# Nanobody substitutions against a Desulfovibrionaceae anti-sigma factor antagonist

The target was an anti-sigma factor antagonist from Desulfovibrionaceae, or possibly one domain of it.

Target sequence: MENLTIKRLGGALLLKYAGEITLEMTADLKRRLEAELGEGEGQVRAVVIDLSAVPFMDSSGIGFLVSCNTRMKSSGKAFYLYQLSPAVEKTLGLVQLLGFFSVLPDETALTGVCE

Starting nanobody, numbered sequentially rather than by an antibody scheme: QVQLVESGGGLVQAGGSLRLSCAASGRTSSIIAMGWFRQAPGKERESVAAILIEDGITHYADSVKGRFTISRDNSKNTVYLQMNSLKPEDTAVYYCAALSADSQGGEDVFDYWGQGTQVTVSS

Predicted structure:
């Protein structure tokens, strides 16, 4: 899909999506991520999801993020969010889910996990 | 396809303690997070605490941190809310909620909700 960029940077898989994440987009994101992890899973040590261009996310999107976090940690790997929009950050914070995620604060931190 | 049933509410004096339980039934293997919410009369429903089911990691609203503890039963899909040092402002209907890995989307972050249990804290 044109709004999704996936890059392999060192041992990290960086996903960036622009737009709202709802049920259909969540299914597409899950399918694309699984394909990328399937081909390089032994070499991927971290997944980073860039949410800077995501103004809204429903429960299906939030469930996807929580599931990814759980999957990566259970495999001994890292999961990060990068640059939450104010609306998404507020939504996660209001339901006490924001604290479950490792959120990278800036590009320096992002570079550090990709190395 | 998930049902949540709260129990343990009641009347308690300020400074006292209560323990709420939330039993999940149905397709519980899909549950990835659970939380407690509360709603006082005339106010919006607010989150109190949340727990990741697999990891057991917890987070709390500032207003209850240090006083309330969310936990889970390791072998069953039951979560608890231990409420200590209760204050009159904790008076509310308390709801259990669950987030499923296969959520169909919606306005609420959590997919499934219980019926609520009343907690009343008298001065």
């Amino acid at each position: 899909m044109e709004n999704l960029t996936i890059k392999r940077l060192g041992g990290a898989l960086l996903l960036k999506y622009a737009g709202e994440i709802t049920l259909e987009m969540t299914a597409d994101l899950k399918r694309r991520l699984e394909a990328e992890l399937g081909e390089g899973e032994g070499q991927v040590r971290a997944v980073v999801i860039d949410l800077s261009a995501v103004p809204f996310m429903d429960s299906s999107g939030i469930g996807f993020l929580v599931s990814c976090n759980t999957r990566m940690k259970s495999s001994g790997k890292a999961f990060y969010l990068y640059q939450l929009s104010p609306a998404v950050e507020k939504t996660l914070g209001l339901v006490q889910l924001l604290g479950f995620f490792s959120v990278l604060p800036d590009e320096t931190a992002l570079t550090g996990v990709c190395e | 396809q998930v049902q949540l049933v709260e129990s343990g509410g009641g009347l308690v004096q300020a400074g006292g303690s209560l323990r709420l339980s939330c039993a999940a039934s149905g397709r519980t293997s899909s549950i990835i997070a659970m939380g407690w919410f509360r709603q006082a009369p005339g106010k919006e429903r607010e989150s109190v605490a949340a727990i990741l089911i697999e990891d057991g990691i917890t987070h709390y609203a500032d207003s209850v941190k240090g006083r309330f503890t969310i936990s889970r039963d390791n072998s069953k899909n039951t979560v608890y809310l231990q409420m200590n040092s209760l204050k009159p402002e904790d008076t509310a209907v308390y709801y259990c909620a669950a987030l499923s890995a296969d959520s169909q989307g919606g306005e609420d972050v959590f997919d499934y909700w219980g019926q609520g249990t009343q907690v009343t804290v008298s001065s």

All structures here were computed, so every effect on binding is a prediction, not a measurement.

## H59Y

H59Y, in CDR2, was predicted to impair binding severely relative to the starting design, which remained the baseline. The nanobody's His59 had hydrogen-bonded to the backbone of the target's Gly99 and rested against that residue and Phe100. The variant could not be placed reliably, but tyrosine's longer reach may have been incompatible with such a close fit.

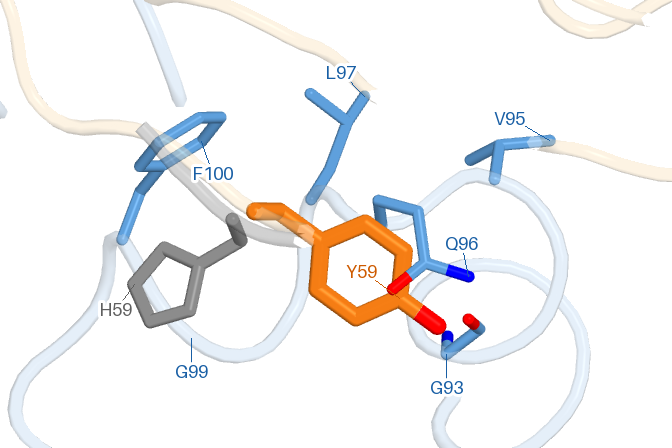
H59Y laid onto the earlier pose near the target's Gln96, Gly99 and Phe100, with the old side chain gray, the new one orange and target residues blue. Each close-up shows one of several predicted models, with close polar atoms joined by dashes; a bond that most other predictions lack is treated as absent in the text.

## A101S and D111L

Together, the CDR3 substitutions A101S and D111L were predicted to impair binding greatly. Ala101 had only grazed the target's Ser67, whereas Asp111 had hydrogen-bonded to its Ser59. Leucine's side chain cannot make that bond, making it the likelier cause, though the two changes were not separated and no dependable pose emerged.

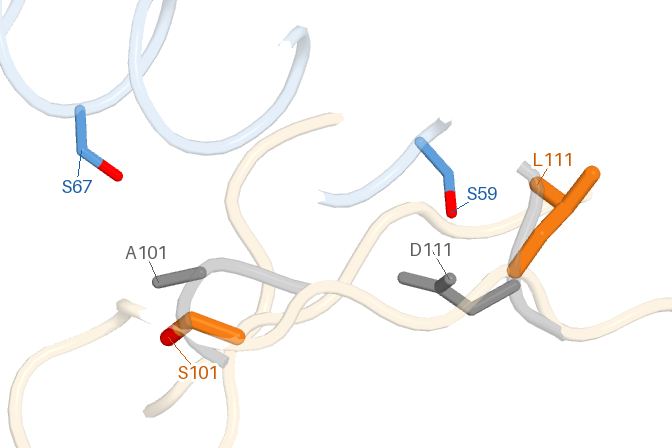
A101S and D111L laid onto the earlier pose, with the target's Ser59 and Ser67.

## L99E

L99E, also in CDR3, brought a steep predicted loss of binding. Leu99 had lain against the target's helical Ser59 and Gly63. Glycine leaves a bare patch on a helix that a hydrophobic side chain can cover, and burying a charge there would probably be costly. The variant's pose was too uncertain to confirm this.

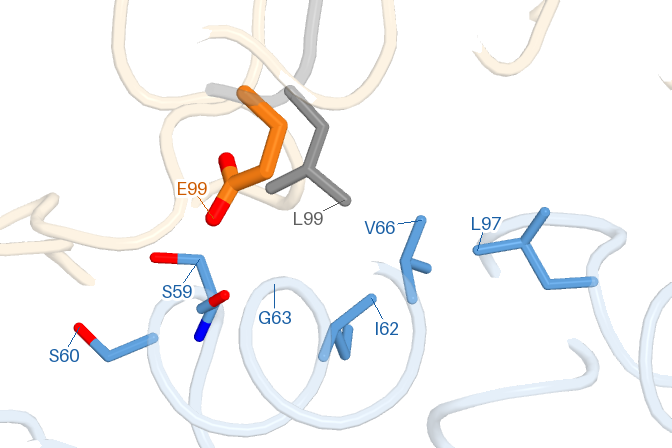
L99E beside the target's Ser59, Gly63 and Val66.

## E54S and A101D

Pairing E54S in CDR2 with A101D in CDR3 was predicted to improve binding, and both entered the baseline. Glu54 had packed against the target's Thr70, which the shorter serine only brushed. Asp101, like the alanine before it, hardly reached the target's Ser67. These contacts did not explain the gain, and neither substitution could be credited alone.

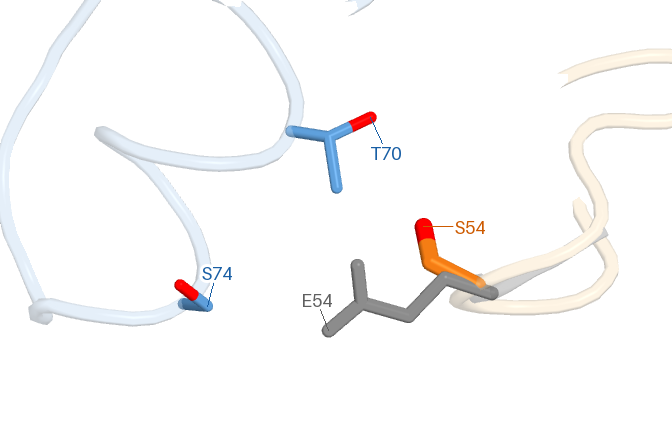
E54S near the target's Thr70 and Ser74.

## A50L and D111Q

A50L in CDR2, combined with D111Q, was predicted to impair binding heavily. Ala50 had fitted against the target's Gln96 and Phe100, where leucine may have been too bulky. Glutamine could in principle replace Asp111's hydrogen bond to the target's Ser59, but it is longer and uncharged. With no trustworthy pose, either change could have been responsible.

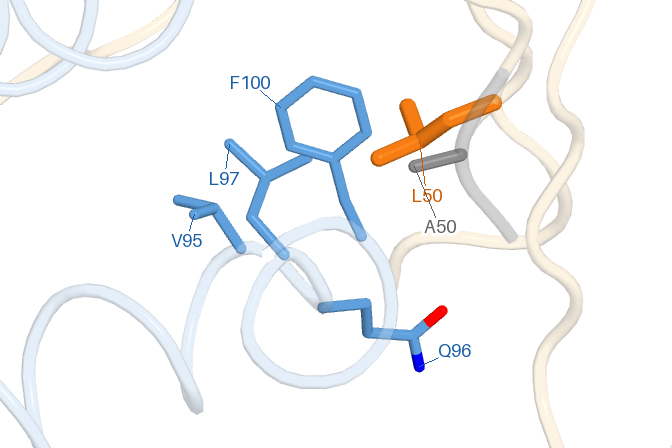
A50L beside the target's Gln96 and Phe100.

## A33Q

Predicted binding fell sharply with A33Q in CDR1. Ala33 had made only glancing contact with the target's Leu97, and the variant settled into no clear pose. A light contact need not mean spare room: glutamine may have forced a long, polar group into a tight, hydrophobic space.

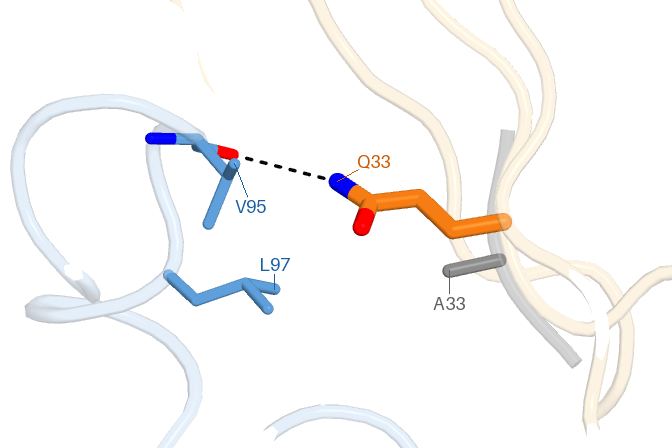
A33Q near the target's Val95 and Leu97.

## I32F

The neighboring substitution I32F was predicted to impair binding substantially. Phenylalanine kept isoleucine's contacts with the target's Gly63 and Val66 and added Ile62, but the nanobody shifted. Although new contacts formed elsewhere, framework residues Phe37 and Ser47 lost their packing against the target's Val95, and His59 lost its bond to the target's Gly99. The ring seemed to fit only by displacing the rest of the interface.

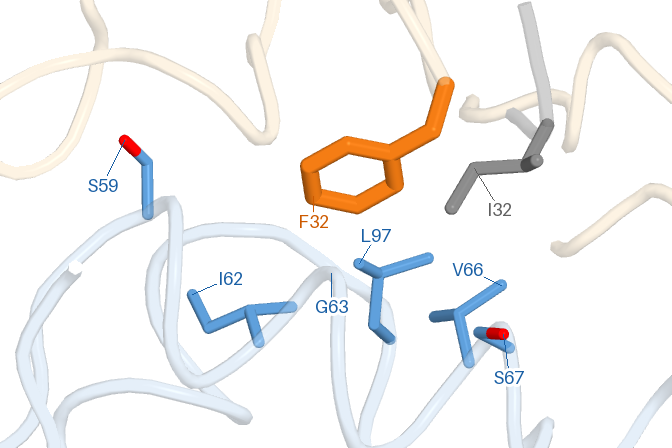
I32F alongside the target's Ile62, Gly63 and Val66.

## L52N and G105Y

The combination of L52N in CDR2 and G105Y in CDR3 was predicted to impair binding badly. Asn52 still met the target's Phe100, though with a polar group replacing leucine's hydrocarbon. Gly105 had skimmed the target's Asp58, Ser59 and Ser60, while tyrosine found no lasting contact.

The nanobody's His59 traded its bond to the target's Gly99 for one to Gln96, and its Ser103 stopped hydrogen-bonding to the target's Ser59. Weaker hydrophobic packing, a less flexible CDR3, or both could have been behind the decline.

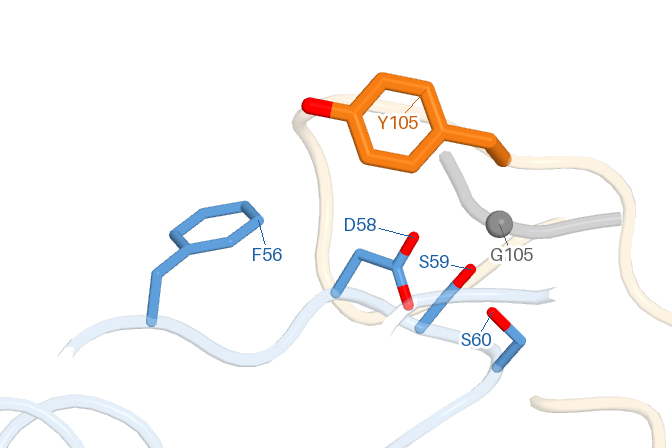
G105Y near the target's Asp58, Ser59 and Ser60.

## I32L

I32L was predicted to improve binding and was carried into the baseline. Leucine preserved the packing against the target's Gly63 and Val66 and also reached Ser67. It is the same size as isoleucine but branches farther from the backbone, which may have let it cover more of the helix without crowding it.

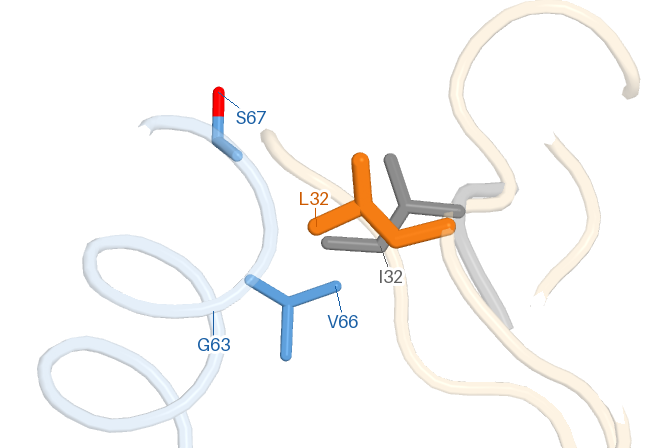
I32L against the target's Gly63, Val66 and Ser67.

## L32W

With L32W, the prediction was for greatly impaired binding. Leucine's fit against the target's Gly63, Val66 and Ser67 gave way to a complex that could not be modeled with confidence. Alongside the phenylalanine result, this suggested that the site lacked room for an aromatic ring.

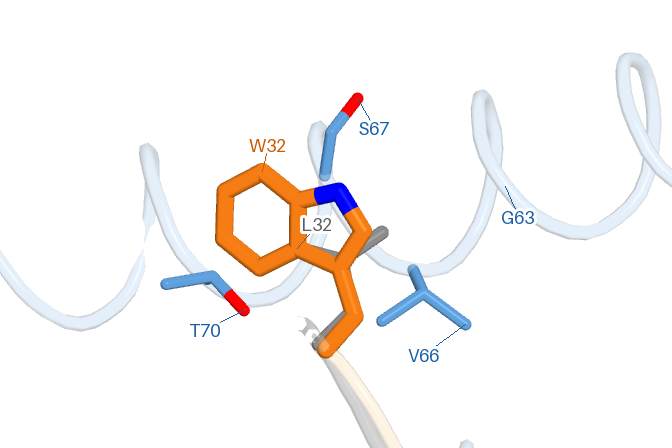
L32W near the target's Gly63, Val66, Ser67 and Thr70.

## I57P

I57P, in CDR2, was predicted to improve binding and joined the baseline. Proline packed against the target's Phe100 just as isoleucine had, so the contacts alone did not account for the gain. Proline stacks well against aromatic rings and restricts the backbone, so it may have steadied CDR2 in a useful shape.

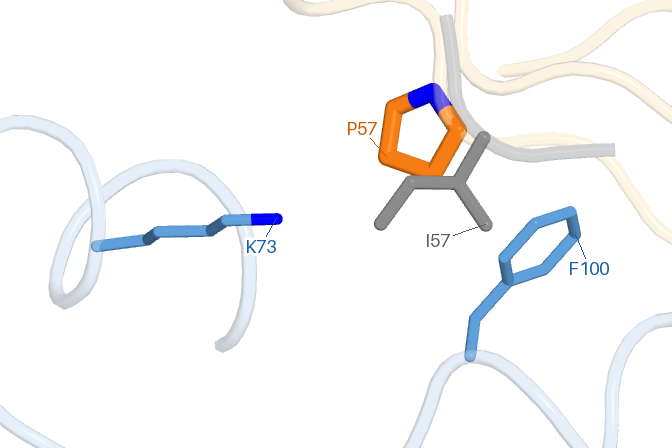
I57P with the target's Lys73 and Phe100.

## L99I

L99I was predicted to impair binding. In the baseline, Leu99 now covered the target's Gly63 and Val66, but isoleucine touched Leu97 instead, and the nanobody's Ser103 lost its packing against the target's Ser59. Hydrophobicity was evidently not enough: branching close to the backbone seemed to direct the side chain away from the glycine patch.

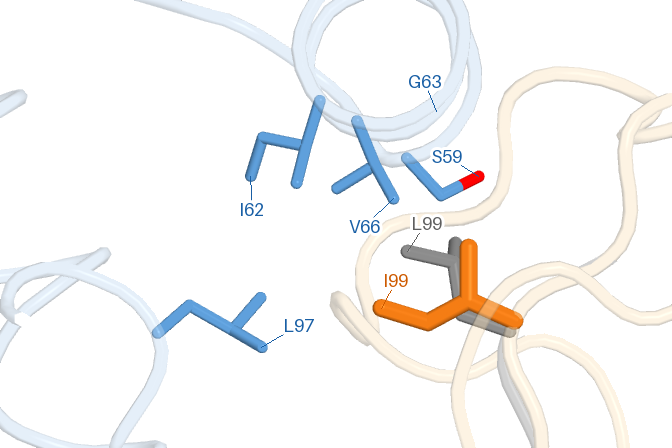
L99I among the target's Gly63, Val66 and Leu97.

## L52V

Shortening Leu52 through L52V weakened predicted binding. Valine still touched the target's Phe100, while the nanobody's Ser54 gained a hydrogen bond to the target's Thr70 and His59 gained contact with its Gln96. Those additions did not explain a loss, but the smaller side chain may have filled the space beside the aromatic ring less completely.

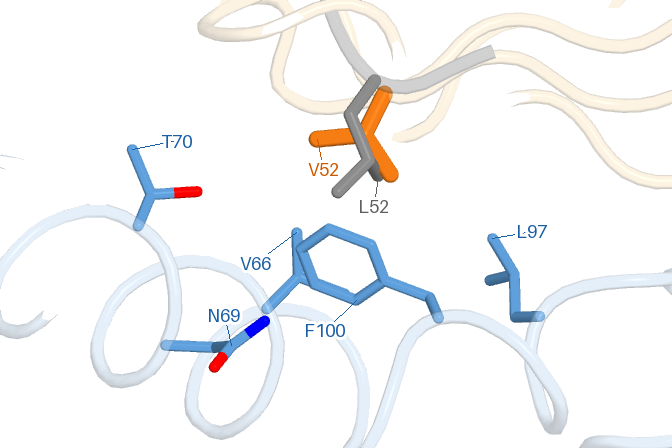
L52V near the target's Val66, Thr70 and Phe100.

## D101E and D111S

D101E with D111S was predicted to leave binding about the same, and the baseline was kept. Position 101 stayed peripheral, brushing the target's Ser67 instead of Lys30. Ser111 preserved aspartate's hydrogen bond to the target's Ser59, suggesting that a short polar group could serve without a charge. A salt bridge that the baseline made between the nanobody's Asp55 and the target's Lys73 disappeared, as did Ser103's packing against the target's Ser60, at no evident net cost.

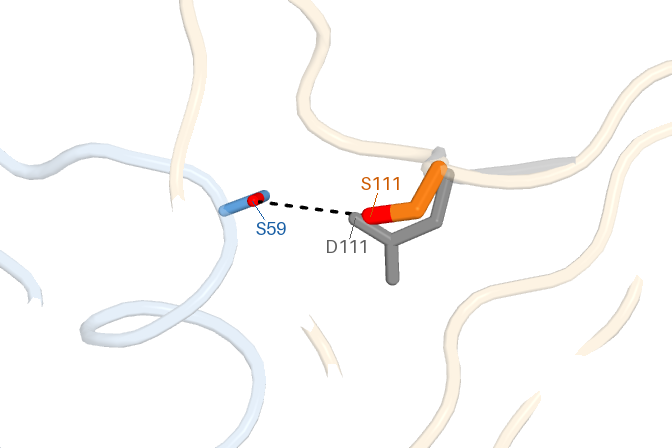
D111S beside the target's Ser59.

## L32E

L32E was predicted to impair binding, though less than the aromatic substitutions there had. Leu32 lay against the target's Gly63 and Ser67 in this baseline, whereas glutamate touched Val66 and Ser67. Its flexible chain could apparently be accommodated, but it left the glycine and brought a charge to an uncharged surface.

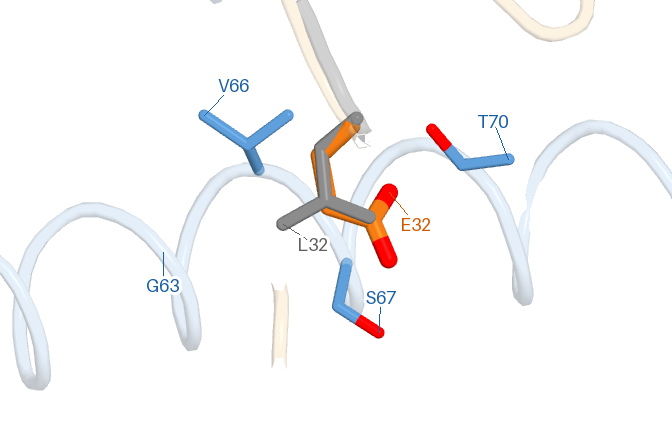
L32E beside the target's Gly63, Val66 and Ser67.

## L99N

A large predicted impairment of binding followed L99N. Asparagine hydrogen-bonded to the backbone of the target's Ser59 but gave up leucine's packing against Gly63 and Val66. The nanobody's Leu32 also lost contact with the target's Ser67. The new bond appeared to be a poor exchange for hydrophobic coverage, consistent with the earlier glutamate result.

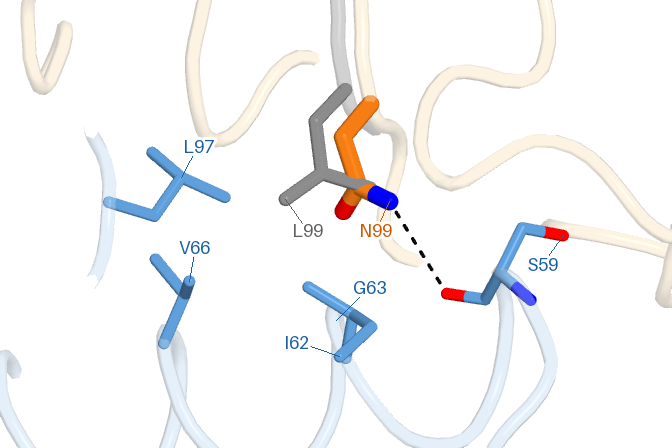
L99N near the target's Ser59, Gly63 and Val66.

## D55I

D55I, in CDR2, made little difference to predicted binding and was not adopted. The salt bridge from Asp55 to the target's Lys73 was replaced by isoleucine packing against Thr70. Either the two interactions were worth about the same, or neither mattered much, as is common for salt bridges exposed to water.

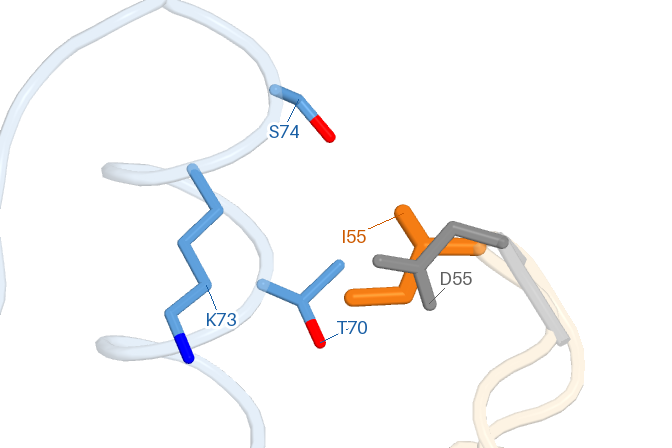
D55I with the target's Thr70, Lys73 and Ser74.

## F110W

F110W, in CDR3, was predicted to impair binding strongly. Tryptophan touched the same target residues as phenylalanine, Val95 and Leu97. The Asp55 salt bridge to the target's Lys73 was lost, but other variants had tolerated that, so the contacts offered little explanation. The larger ring may have strained the fit.

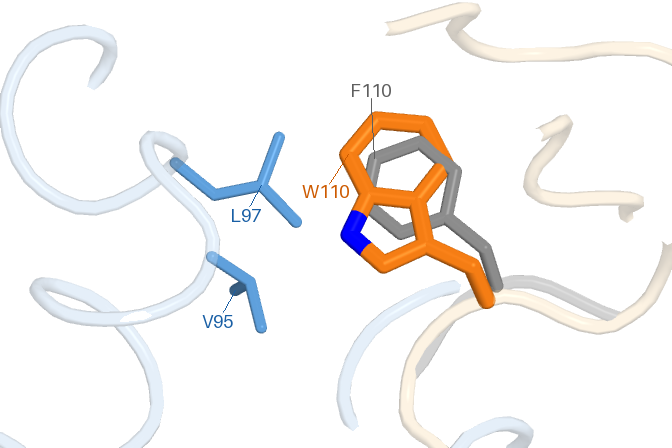
F110W against the target's Val95 and Leu97.

## L52M

L52M, too, was predicted to impair binding. Methionine retained leucine's contact with the target's Phe100 and extended to Val66, yet the extra reach brought no net benefit. Considered with the valine result, this suggested a preference for leucine's particular shape over a shorter or more flexible chain.

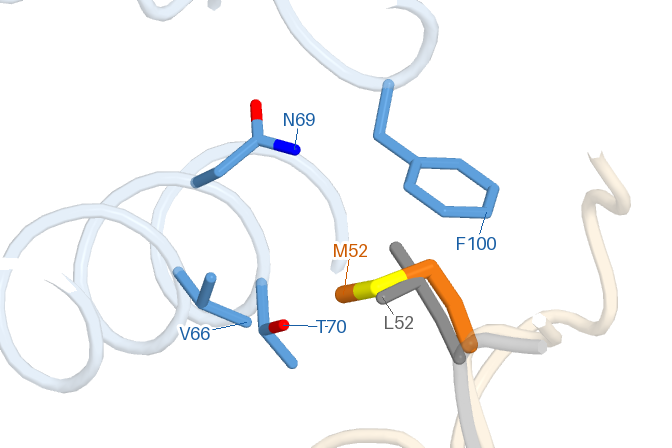
L52M near the target's Val66 and Phe100.

## What the predictions favored

The best design carried I32L, E54S, I57P and A101D. It had a confidently modeled interface and was predicted to bind far better than the starting nanobody.

Final sequence: QVQLVESGGGLVQAGGSLRLSCAASGRTSSILAMGWFRQAPGKERESVAAILISDGPTHYADSVKGRFTISRDNSKNTVYLQMNSLKPEDTAVYYCAALSDDSQGGEDVFDYWGQGTQVTVSS

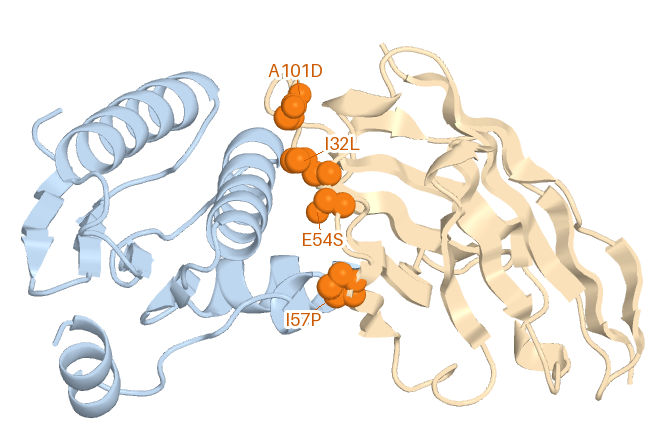
The final complex, with the target pale blue, the nanobody pale orange and the side chains that differ from the start as orange spheres.

On the target helix bearing Gly63, Val66 and Ser67, the predictions favored leucine at nanobody positions 32 and 99. Isoleucine did less well at both, as did aromatics or glutamate at 32 and polar or charged residues at 99.

The target's Val95 and Leu97 were best met by Phe110 rather than tryptophan, with a small residue at 33. The nanobody's Phe37, Ser47 and Val109 also contacted Val95, though they were never varied. Around the target's Phe100, the preferred nanobody residues were Leu52, Pro57 and His59, the last hydrogen-bonding to the target's Gly99 backbone. Ala50 belonged to this group too, but was changed only in a pair.

The target's Ser59 drew hydrogen bonds from the nanobody's Ser103, Gly106 backbone and position 111, where a short polar side chain looked most suitable. Positions 55 and 101 appeared more forgiving. Overall, the predictions favored closely fitted hydrophobic side chains that preserved these hydrogen bonds, and argued against adding bulk or polarity to the packed center, even when it gained a contact.